The binder covers a largely helical surface of an HTH iclR-type domain-containing protein, where leucines and an isoleucine lie among acidic and basic side chains, bordered by short loop segments.

Target sequence: MATKSLFIEFMGDSPTVRVLDFLMSERDLDFSITDMARNSGIGRATLYRIWDALVRNGIIVPTRVIGKAKLYKLNKGNKKIKKLIELDDALILEDLRKRSRKLKVAAQQ

Starting antibody Fv: VH: QVQLVQSGAEVKKPGASVKVSCKAFGYTFTRDVIHWVRQAPGQGLEWVGWIINYRSLTNYAQKFQGRVTMTRDTSISTAYMELSRLRSDDTAVYYCARLYRLVGLNAIWGQGTMVTVSS VL: DIQMTQSPSSVSASVGDRVTIACRASESTDDLLNWYQQRPGKAPQLLIYADSNLQSGVPSRFSGSGSGTDFTLTINSLQPEDFATYYCQQGTVDTSTFGGGTKLEIK

Predicted structure:
């Protein structure tokens, strides 16, 4: 899905945020670098450029190797990542509350 | 035009697990939620929980915490509910539904999936 | 979780009668209250949304009222097709809860 998420809208649209957004959407799956770039909507060169920071900041961890491809996933064990997930959950719940309030106001008119 | 179509009836033994599927047709599998609701024979409606499709964010009724898992596969517009460690009082029709919460959206219910748990 | 208490659990009535079904929430919330009709062997169908609004295609003999914790569904001049089970439901941001249901039977 190419629709901009609430997380990207809140944090700003950057390559790092796009990668985080994708990985949080599929937080239990692992991906090759190629798949990660494609699904995040960024170029492979861009992903390679930010790769060391993603690893150094503990955002991603390796999981397995299939053939020549190394796979990686979101590091859900990282306390900083847990807090980002909590923020993302809060954005989603607040959006649902706003839509419910909008419905209530419309129904009363 | 808009439909939720569920997998077929299941017969299970106590202690087993069941996984019910719910495929959406005719609308975008987006930031809306899919609810799961069950109804034991001759009984009322009981909310099991919900899943937000694009994020796999879930919320379960307290009664089902630890035994239910809701997942989805956005590539085939399908939500799933798995209930583990089944017992006879889990015998029910299980519905997936889009319950009414938004202006202009109709509530949409799947046809129901009968799950029978018996020795 | 919010508890929804629905009364009566059953009612017997004749065609043409007026029936009132009550639903009480254990606490007041900003969430919306909905009413569903369920015929035997069928999935529930939405009747009333957001406390008092009729869903498209629902006859005007159905009405919803109430606010806060106390809500009412009223059916004026019952028709044969109205004999079904009725459920209130708190539409929610966080959780959802159904009332215990009211079975409306022909006398």
């Amino acid at each position: 899905m190419a629709t901009k998420s609430l997380f990207i809208e809140f944090m700003g649209d950057s390559p790092t945020v796009r990668v985080l957004d994708f990985l949080m959407s599929e937080r239990d799956l692992d991906f090759s670098i190629t798949d990660m770039a494609r699904n995040s909507g960024i170029g492979r060169a861009t992903l390679y450029r930010i790769w060391d920071a993603l690893v150094r900041n503990g955002i991603i961890v390796p999981t397995r190797v299939i053939g020549k491809a190394k796979l990686y996933k979101l590091n859900k064990g990282n306390k900083k990542i847990k807090k980002l997930i909590e923020l993302d959950d809060a954005l989603i719940l607040e959006d649902l509350r706003k839509r419910s309030r909008k419905l209530k106001v419309a129904a009363q008119q | 035009q808009v439909q939720l179509v569920q997998s077929g009836a299941e017969v299970k033994k106590p202690g087993a697990s069941v996984k019910v599927s719910c495929k959406a047709f005719g609308y975008t599998f987006t930031r809306d939620v899919i609810h799961w609701v069950r109804q034991a024979p001759g009984q009322g409606l009981e909310w099991v929980g919900w899943i937000i499709n694009y994020r796999s964010l879930t919320n379960y009724a307290q009664k089902f915490q630890g035994r239910v898992t809701m997942t989805r596969d956005t590539s085939i517009s399908t939500a799933y509910m798995e209930l583990s460690r089944l017992r006879s009082d889990d015998t029910a029709v299980y519905y997936c539904a889009r319950l009414y919460r938004l202006v202009g959206l109709n509530a949409i219910w799947g046809q129901g999936t009968m799950v029978t748990v018996s020795s | 979780d919010i508890q929804m208490t629905q009364s009566p659990s059953s009612v017997s009535a004749s065609v043409g009668d007026r029936v009132t079904i009550a639903c009480r929430a254990s606490e007041s919330t900003d969430d919306l209250l909905n009413w569903y009709q369920q015929r035997p062997g069928k999935a529930p169908q939405l009747l009333i949304y957001a406390d008092s609004n009729l869903q498209s295609g629902v006859p005007s003999r159905f009405s919803g009222s109430g606010s806060g914790t106390d809500f009412t569904l009223t059916i004026n001049s019952l028709q044969p097709e109205d004999f079904a089970t009725y459920y209130c439901q708190q539409g929610t941001v966080d959780t959802s809860t159904f009332g215990g249901g009211t079975k409306l039977e022909i006398k």

Binder residues are marked HC (heavy chain) or LC (light chain), and unmarked residues belong to the target. Numbering is sequential along each chain. All structures and binding effects here are computed, with no experimental measurement behind them.

## Round 1

LC Thr29 grazes Lys104, and LC Val93 rests against Leu96 and Arg97. Is binding increased, decreased or unchanged by LC T29D + LC V93Q?

Prediction: Greatly decreased. The complex cannot be modelled reliably, so no contacts are available to explain the drop. The starting design remains the current lead.

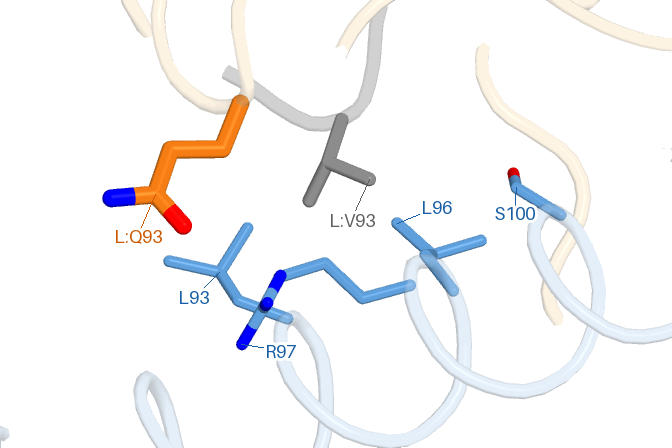
LC V93Q near target Leu93, Leu96 and Arg97, with the old side chain gray, the new one orange and target residues blue. Dashes in these pictures mark polar contacts in a single prediction; only those that persist from model to model count as bonds in the text.

## Round 2

HC Ser56, in CDR-H2, has no lasting target contact. Is HC S56P enhancing, neutral or detrimental for affinity?

Prediction: Enhancing. The proline lies against Ser25 and Arg27, and HC Arg31 gains a salt bridge with Glu9. The ring may add contact surface or steady the loop. The substitution is kept.

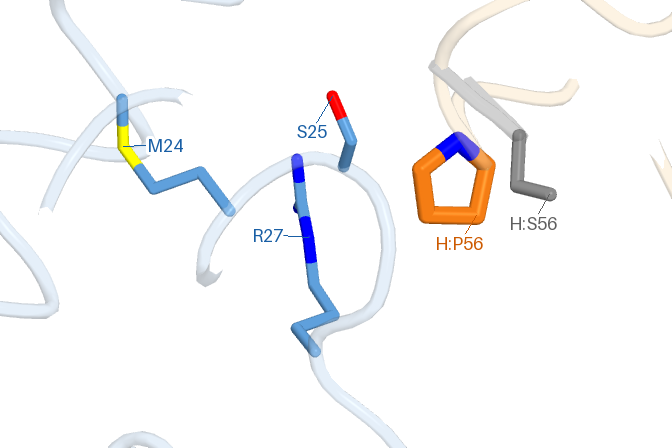
HC S56P beside target Met24, Ser25 and Arg27.

## Round 3

HC Leu57, in CDR-H2, contacts Asp89, Ile92 and Leu93. Does HC L57K reduce affinity?

Prediction: Yes, affinity seems to decrease. Lysine forms a salt bridge with Asp89 but loses Ile92, and the bridge between HC Arg31 and Glu9 disappears. The new charge pair probably cannot repay the lost hydrophobic contact. Leucine stays.

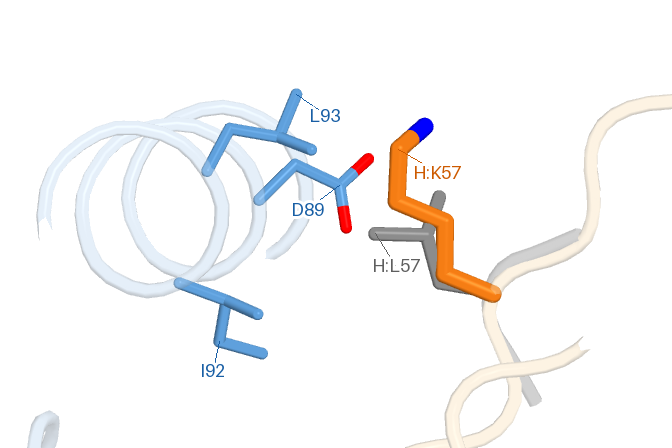
HC L57K with target Asp89, Ile92 and Leu93.

## Round 4

HC Val33 in CDR-H1 sits against Leu96, while HC Arg101 in CDR-H3 brushes Leu103. Is HC V33L + HC R101L neutral for binding?

Prediction: No, it is beneficial. HC Leu33 still meets Leu96, HC Leu101 lightly touches Leu96, Ser100 and Leu103, and HC Asp32 gains a salt bridge with Arg99. Removing a positive charge may suit this leucine-rich, basic stretch, though this round cannot separate the substitutions. Both are kept.

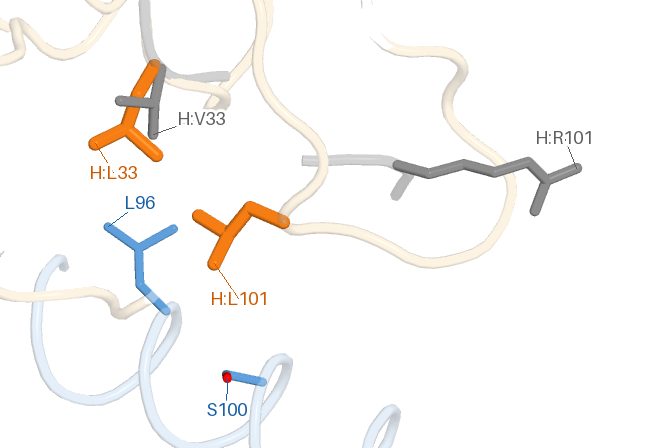
HC V33L + HC R101L near target Leu96 and Ser100, with the old binder overlaid on the new pose.

## Round 5

In the current lead, LC Val93 of CDR-L3 nestles among Leu93, Leu96 and Arg97. Does LC V93Q alone improve complementarity?

Prediction: No, binding worsens. Glutamine holds no steady contact, suggesting that this patch prefers a compact nonpolar group. That may also explain part of the drop in round 1. Valine stays.

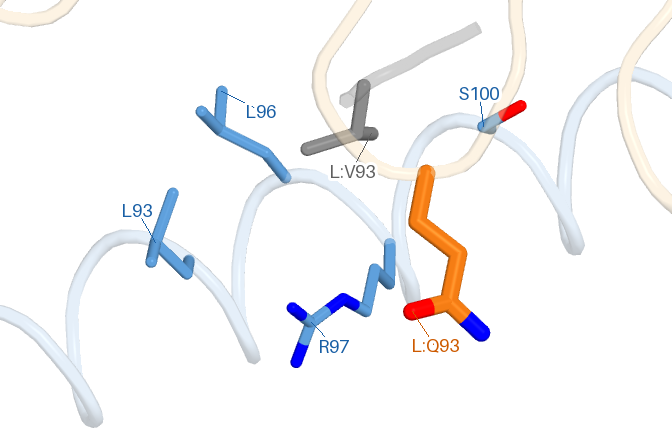
LC V93Q with target Leu93, Leu96, Arg97 and Ser100.

## Round 6

HC Arg55, in CDR-H2, forms salt bridges with Asp21 and Asp88, hydrogen-bonds to Ser25 and contacts Met24 and Ile92. LC Asp30 skims Lys104. Is HC R55L + LC D30T worth making?

Prediction: Probably not; binding is expected to fall. HC Leu55 touches Ser25 and Ile92, and LC Thr30 still skims Lys104. Losing arginine's polar bonds likely outweighs the new hydrogen bonds from HC Tyr100 to the target backbone. Neither substitution is kept.

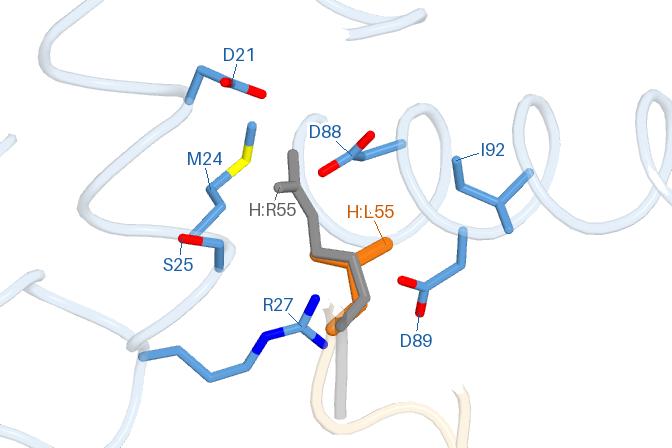
HC R55L among target Asp21, Ser25, Asp88 and Ile92.

## Round 7

HC Pro56 leans on Arg27, and HC Leu101 grazes Leu96, Ser100 and Leu103. Does HC P56T + HC L101E leave binding increased, decreased or unchanged?

Prediction: Essentially unchanged. Threonine makes no lasting contact and glutamate only brushes Leu103, while HC Ile52 picks up Leu96. Neither the proline ring nor a nonpolar residue at HC 101 appears indispensable. The current lead stands.

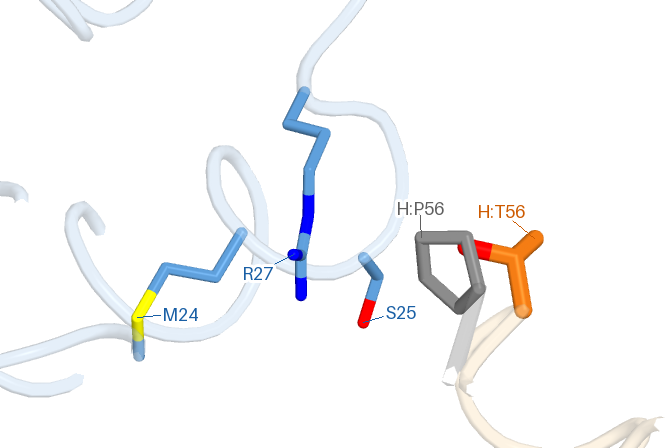
HC P56T beside target Met24, Ser25 and Arg27.

## Round 8

HC Ile52 contacts Ile92, and HC Leu102 skims Arg99 and Leu103. Lys104 has a hydrogen bond with the LC Asp31 backbone and a salt bridge with LC Asp51. Is HC I52V + HC L102D + LC D31G + LC D51E enhancing, neutral or detrimental?

Prediction: Enhancing. HC Val52 and LC Gly31 preserve the earlier contacts, HC Asp102 grazes Arg99, and LC Glu51 merely brushes Lys104. HC Tyr54 gains a backbone hydrogen bond to Ser25, while HC Asp32 loses its bridge to Arg99. An acid near Arg99 might help, but the contacts do not clearly explain the gain. All four substitutions are kept.

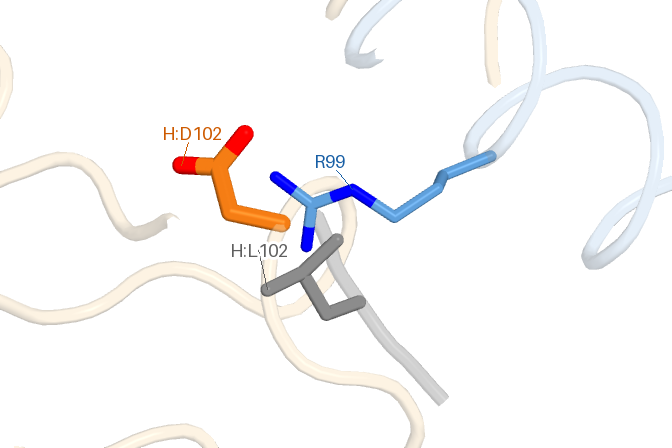
HC L102D near target Arg99.

## Round 9

HC Leu33 meets Leu96, HC Tyr54 contacts Ser25 and Ile92, and HC Asp102 grazes Arg99. LC Leu32, in CDR-L1, covers Leu103 and Lys104. Does HC L33Y + HC Y54L + HC D102S + LC L32T reduce affinity?

Prediction: Yes, affinity seems to fall sharply. HC Tyr33 retains Leu96, but HC Leu54 only skims Ser25, HC Ser102 loses contact and LC Thr32 gives up Leu103. Poorer packing in both chains is a plausible cause, though no single substitution can be blamed. None is kept.

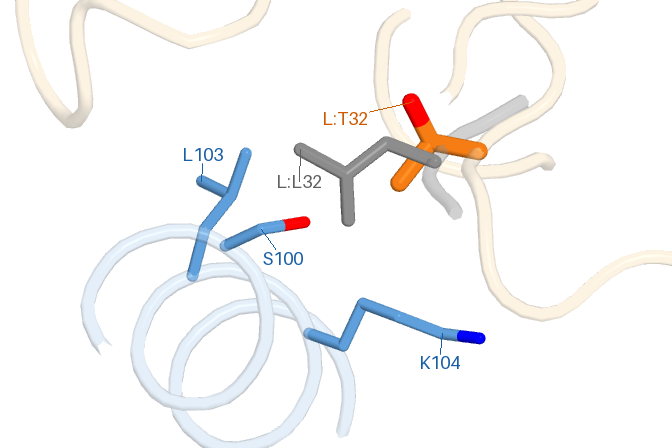
LC L32T with target Ser100, Leu103 and Lys104.

## Round 10

HC Val103 and HC Gly104, in CDR-H3, make no consistent target contact. Is HC V103I + HC G104M neutral for binding?

Prediction: Yes, neutral. Neither larger side chain engages the target, which probably explains the lack of effect. The current lead stands.

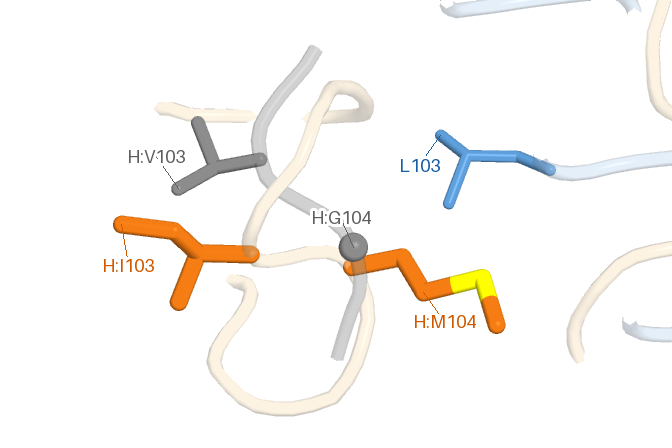
HC V103I + HC G104M near target Leu103.

## Round 11

HC Tyr54, in CDR-H2, lies against Ile92 and hydrogen-bonds to Ser25 through its backbone. Does HC Y54W improve complementarity?

Prediction: No, binding is about the same. Tryptophan reproduces both interactions, so either aromatic ring appears to serve. Tyrosine stays.

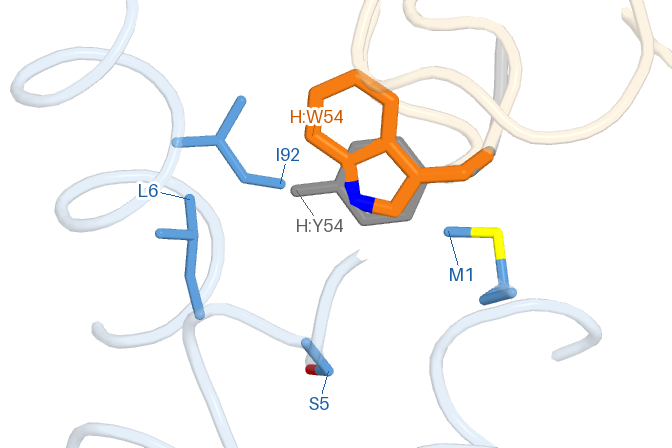
HC Y54W with target Met1, Ser5, Leu6 and Ile92.

## Round 12

HC Leu33 rests on Leu96. Is the reversion HC L33V worth making?

Prediction: Not for binding; no change is expected. Valine reaches Leu96 too. This hints that HC R101L drove the gain in round 4, although the surrounding residues have since changed. Leucine stays.

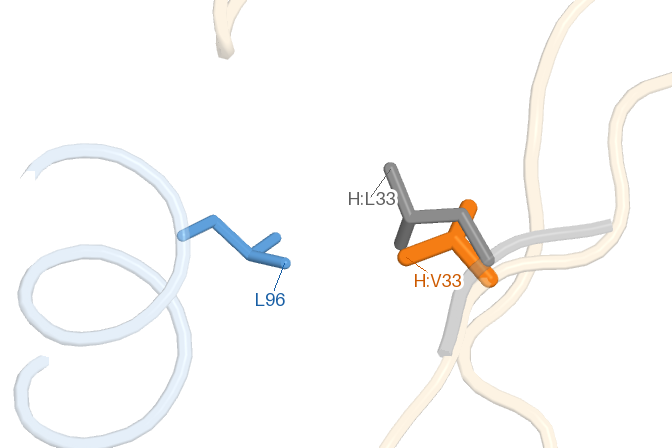
HC L33V beside target Leu96.

## Round 13

HC Tyr54 contacts Ser25 and Ile92, while LC Thr29 in CDR-L1 brushes Lys104. Is binding increased, decreased or unchanged by HC Y54W + LC T29S?

Prediction: Essentially unchanged. Both replacements keep those contacts. Framework residue HC Arg72 gains a salt bridge with Glu26 and HC Val52 loses Ile92, shifts that may offset each other. Neither substitution is kept.

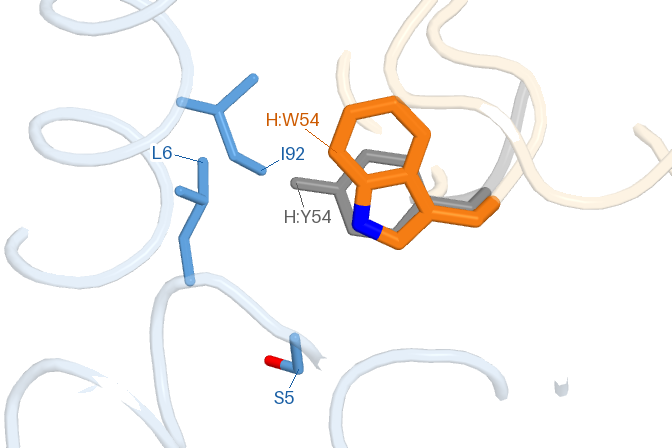
HC Y54W near target Ser5, Leu6 and Ile92.

## Round 14

HC Tyr54 and HC Arg55 both touch Ser25 and Ile92, and the arginine also pairs with Asp21 and Asp88. Is HC Y54V + HC R55P enhancing, neutral or detrimental?

Prediction: Detrimental. Valine scarcely reaches Ile92, and proline sits against Asp88 and Ile92 with no charge to offer. Both hydrogen bonds to Ser25 vanish. As in round 6, losing arginine probably matters, even with new salt bridges elsewhere, but neither round isolates it. The current lead stands.

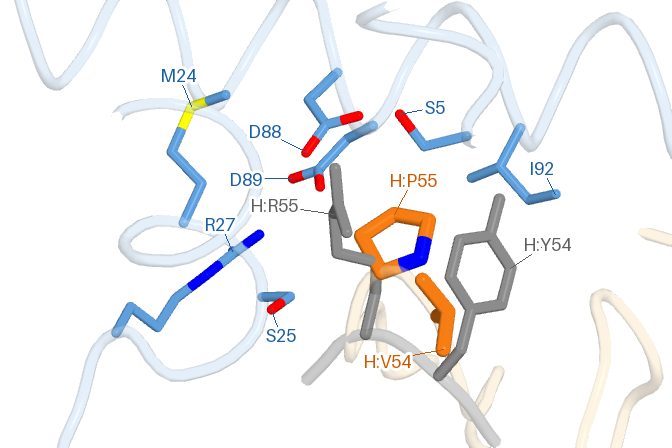
HC Y54V + HC R55P among target Met24, Ser25, Asp88 and Ile92.

## Round 15

HC Tyr100 in CDR-H3 grazes Leu103, and LC Glu51 in CDR-L2 grazes Lys104. Does HC Y100D + LC E51D reduce affinity?

Prediction: No, affinity seems steady. HC Asp100 lightly touches Arg99, and LC Asp51 restores the salt bridge with Lys104. That bridge may be worth little because water competes for both charges, or the other substitution may mask it. Neither is kept.

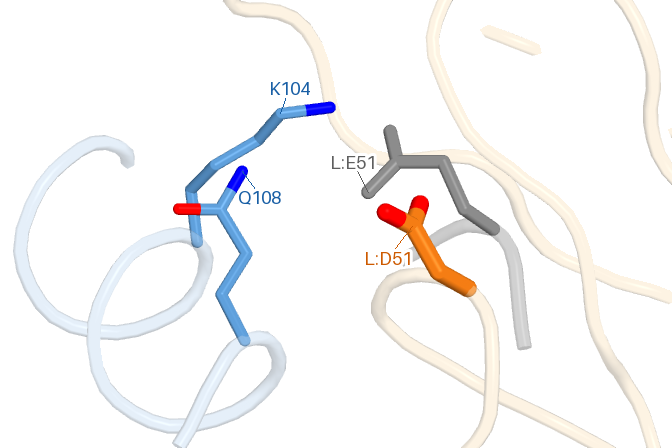
LC E51D with target Lys104 and Gln108.

## Round 16

HC Val103 has no steady partner on the target. Is HC V103I alone a neutral change?

Prediction: Yes, neutral. Isoleucine now lies against Leu103, but this contact was absent in round 10 and may be too marginal to matter. Valine stays.

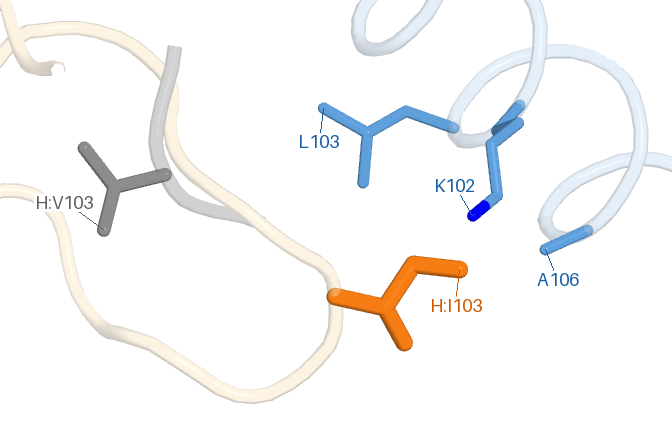
HC V103I near target Lys102, Leu103 and Ala106, with the old binder overlaid on the new pose.

## Round 17

HC Tyr54 meets Ser25 and Ile92, whereas HC Gly104 makes no lasting contact. Does HC Y54W + HC G104M improve complementarity?

Prediction: No, binding is about the same. Tryptophan again seems to stand in for tyrosine, and methionine finds no partner. HC Arg72 pairs with Glu26 without evident benefit. Neither substitution is kept.

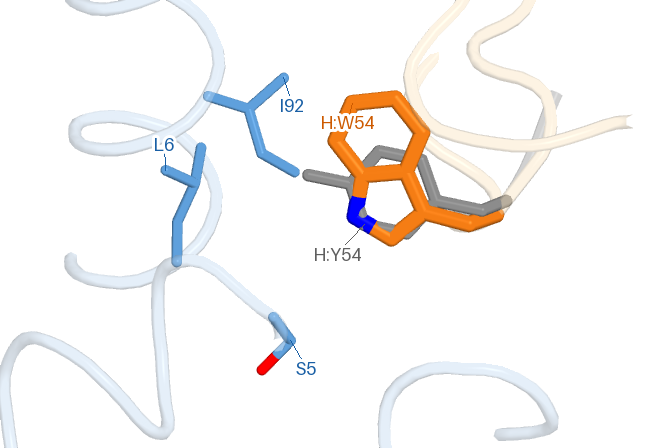
HC Y54W beside target Ser5, Leu6 and Ile92.

## What the target favors

The best design is the lead from round 8, carrying HC V33L + HC I52V + HC S56P + HC R101L + HC L102D + LC D31G + LC D51E. It is predicted to bind far better than the start, and its interface is modelled with confidence.

Final sequence: VH: QVQLVQSGAEVKKPGASVKVSCKAFGYTFTRDLIHWVRQAPGQGLEWVGWIVNYRPLTNYAQKFQGRVTMTRDTSISTAYMELSRLRSDDTAVYYCARLYLDVGLNAIWGQGTMVTVSS VL: DIQMTQSPSSVSASVGDRVTIACRASESTDGLLNWYQQRPGKAPQLLIYAESNLQSGVPSRFSGSGSGTDFTLTINSLQPEDFATYYCQQGTVDTSTFGGGTKLEIK

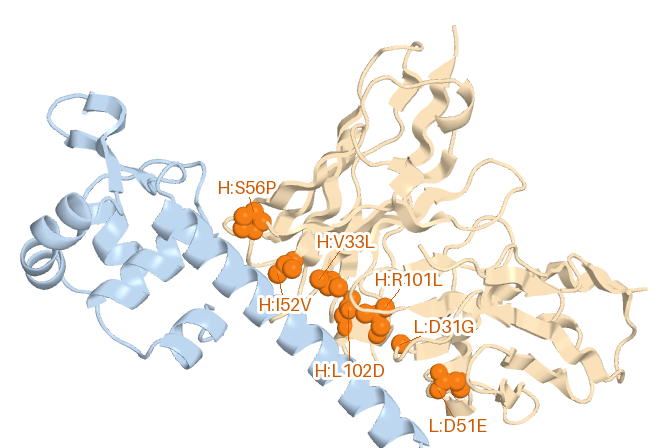
The final complex, with the target pale blue, the binder pale orange and side chains that differ from the start as orange spheres.

The predictions favor nonpolar cover along the target's helical face: HC Val52 and HC Leu57 on Ile92, HC Trp50 and HC Leu57 on Leu93, LC Val93 and either leucine or valine at HC 33 on Leu96, and LC Leu32 on Leu103. Near Ser25, they favor proline over serine at HC 56 and accept tyrosine or tryptophan at HC 54.

Around this core, the modelled interface matches charges, pairing HC Arg55 with Asp21 and Asp88, HC Arg31 with Glu9, and LC Asp94 with Arg97. Uncharged or acidic residues appear to suit HC 101 and HC 102, near the target's basic stretch.

The predictions argue against long polar replacements for HC Leu57 or LC Val93, even when a salt bridge results. Designs that lose HC Arg55, the aromatic ring at HC 54 or LC Leu32 also fare worse, though that evidence comes from combined substitutions. Extra bulk at HC 103 or HC 104 brings no expected gain.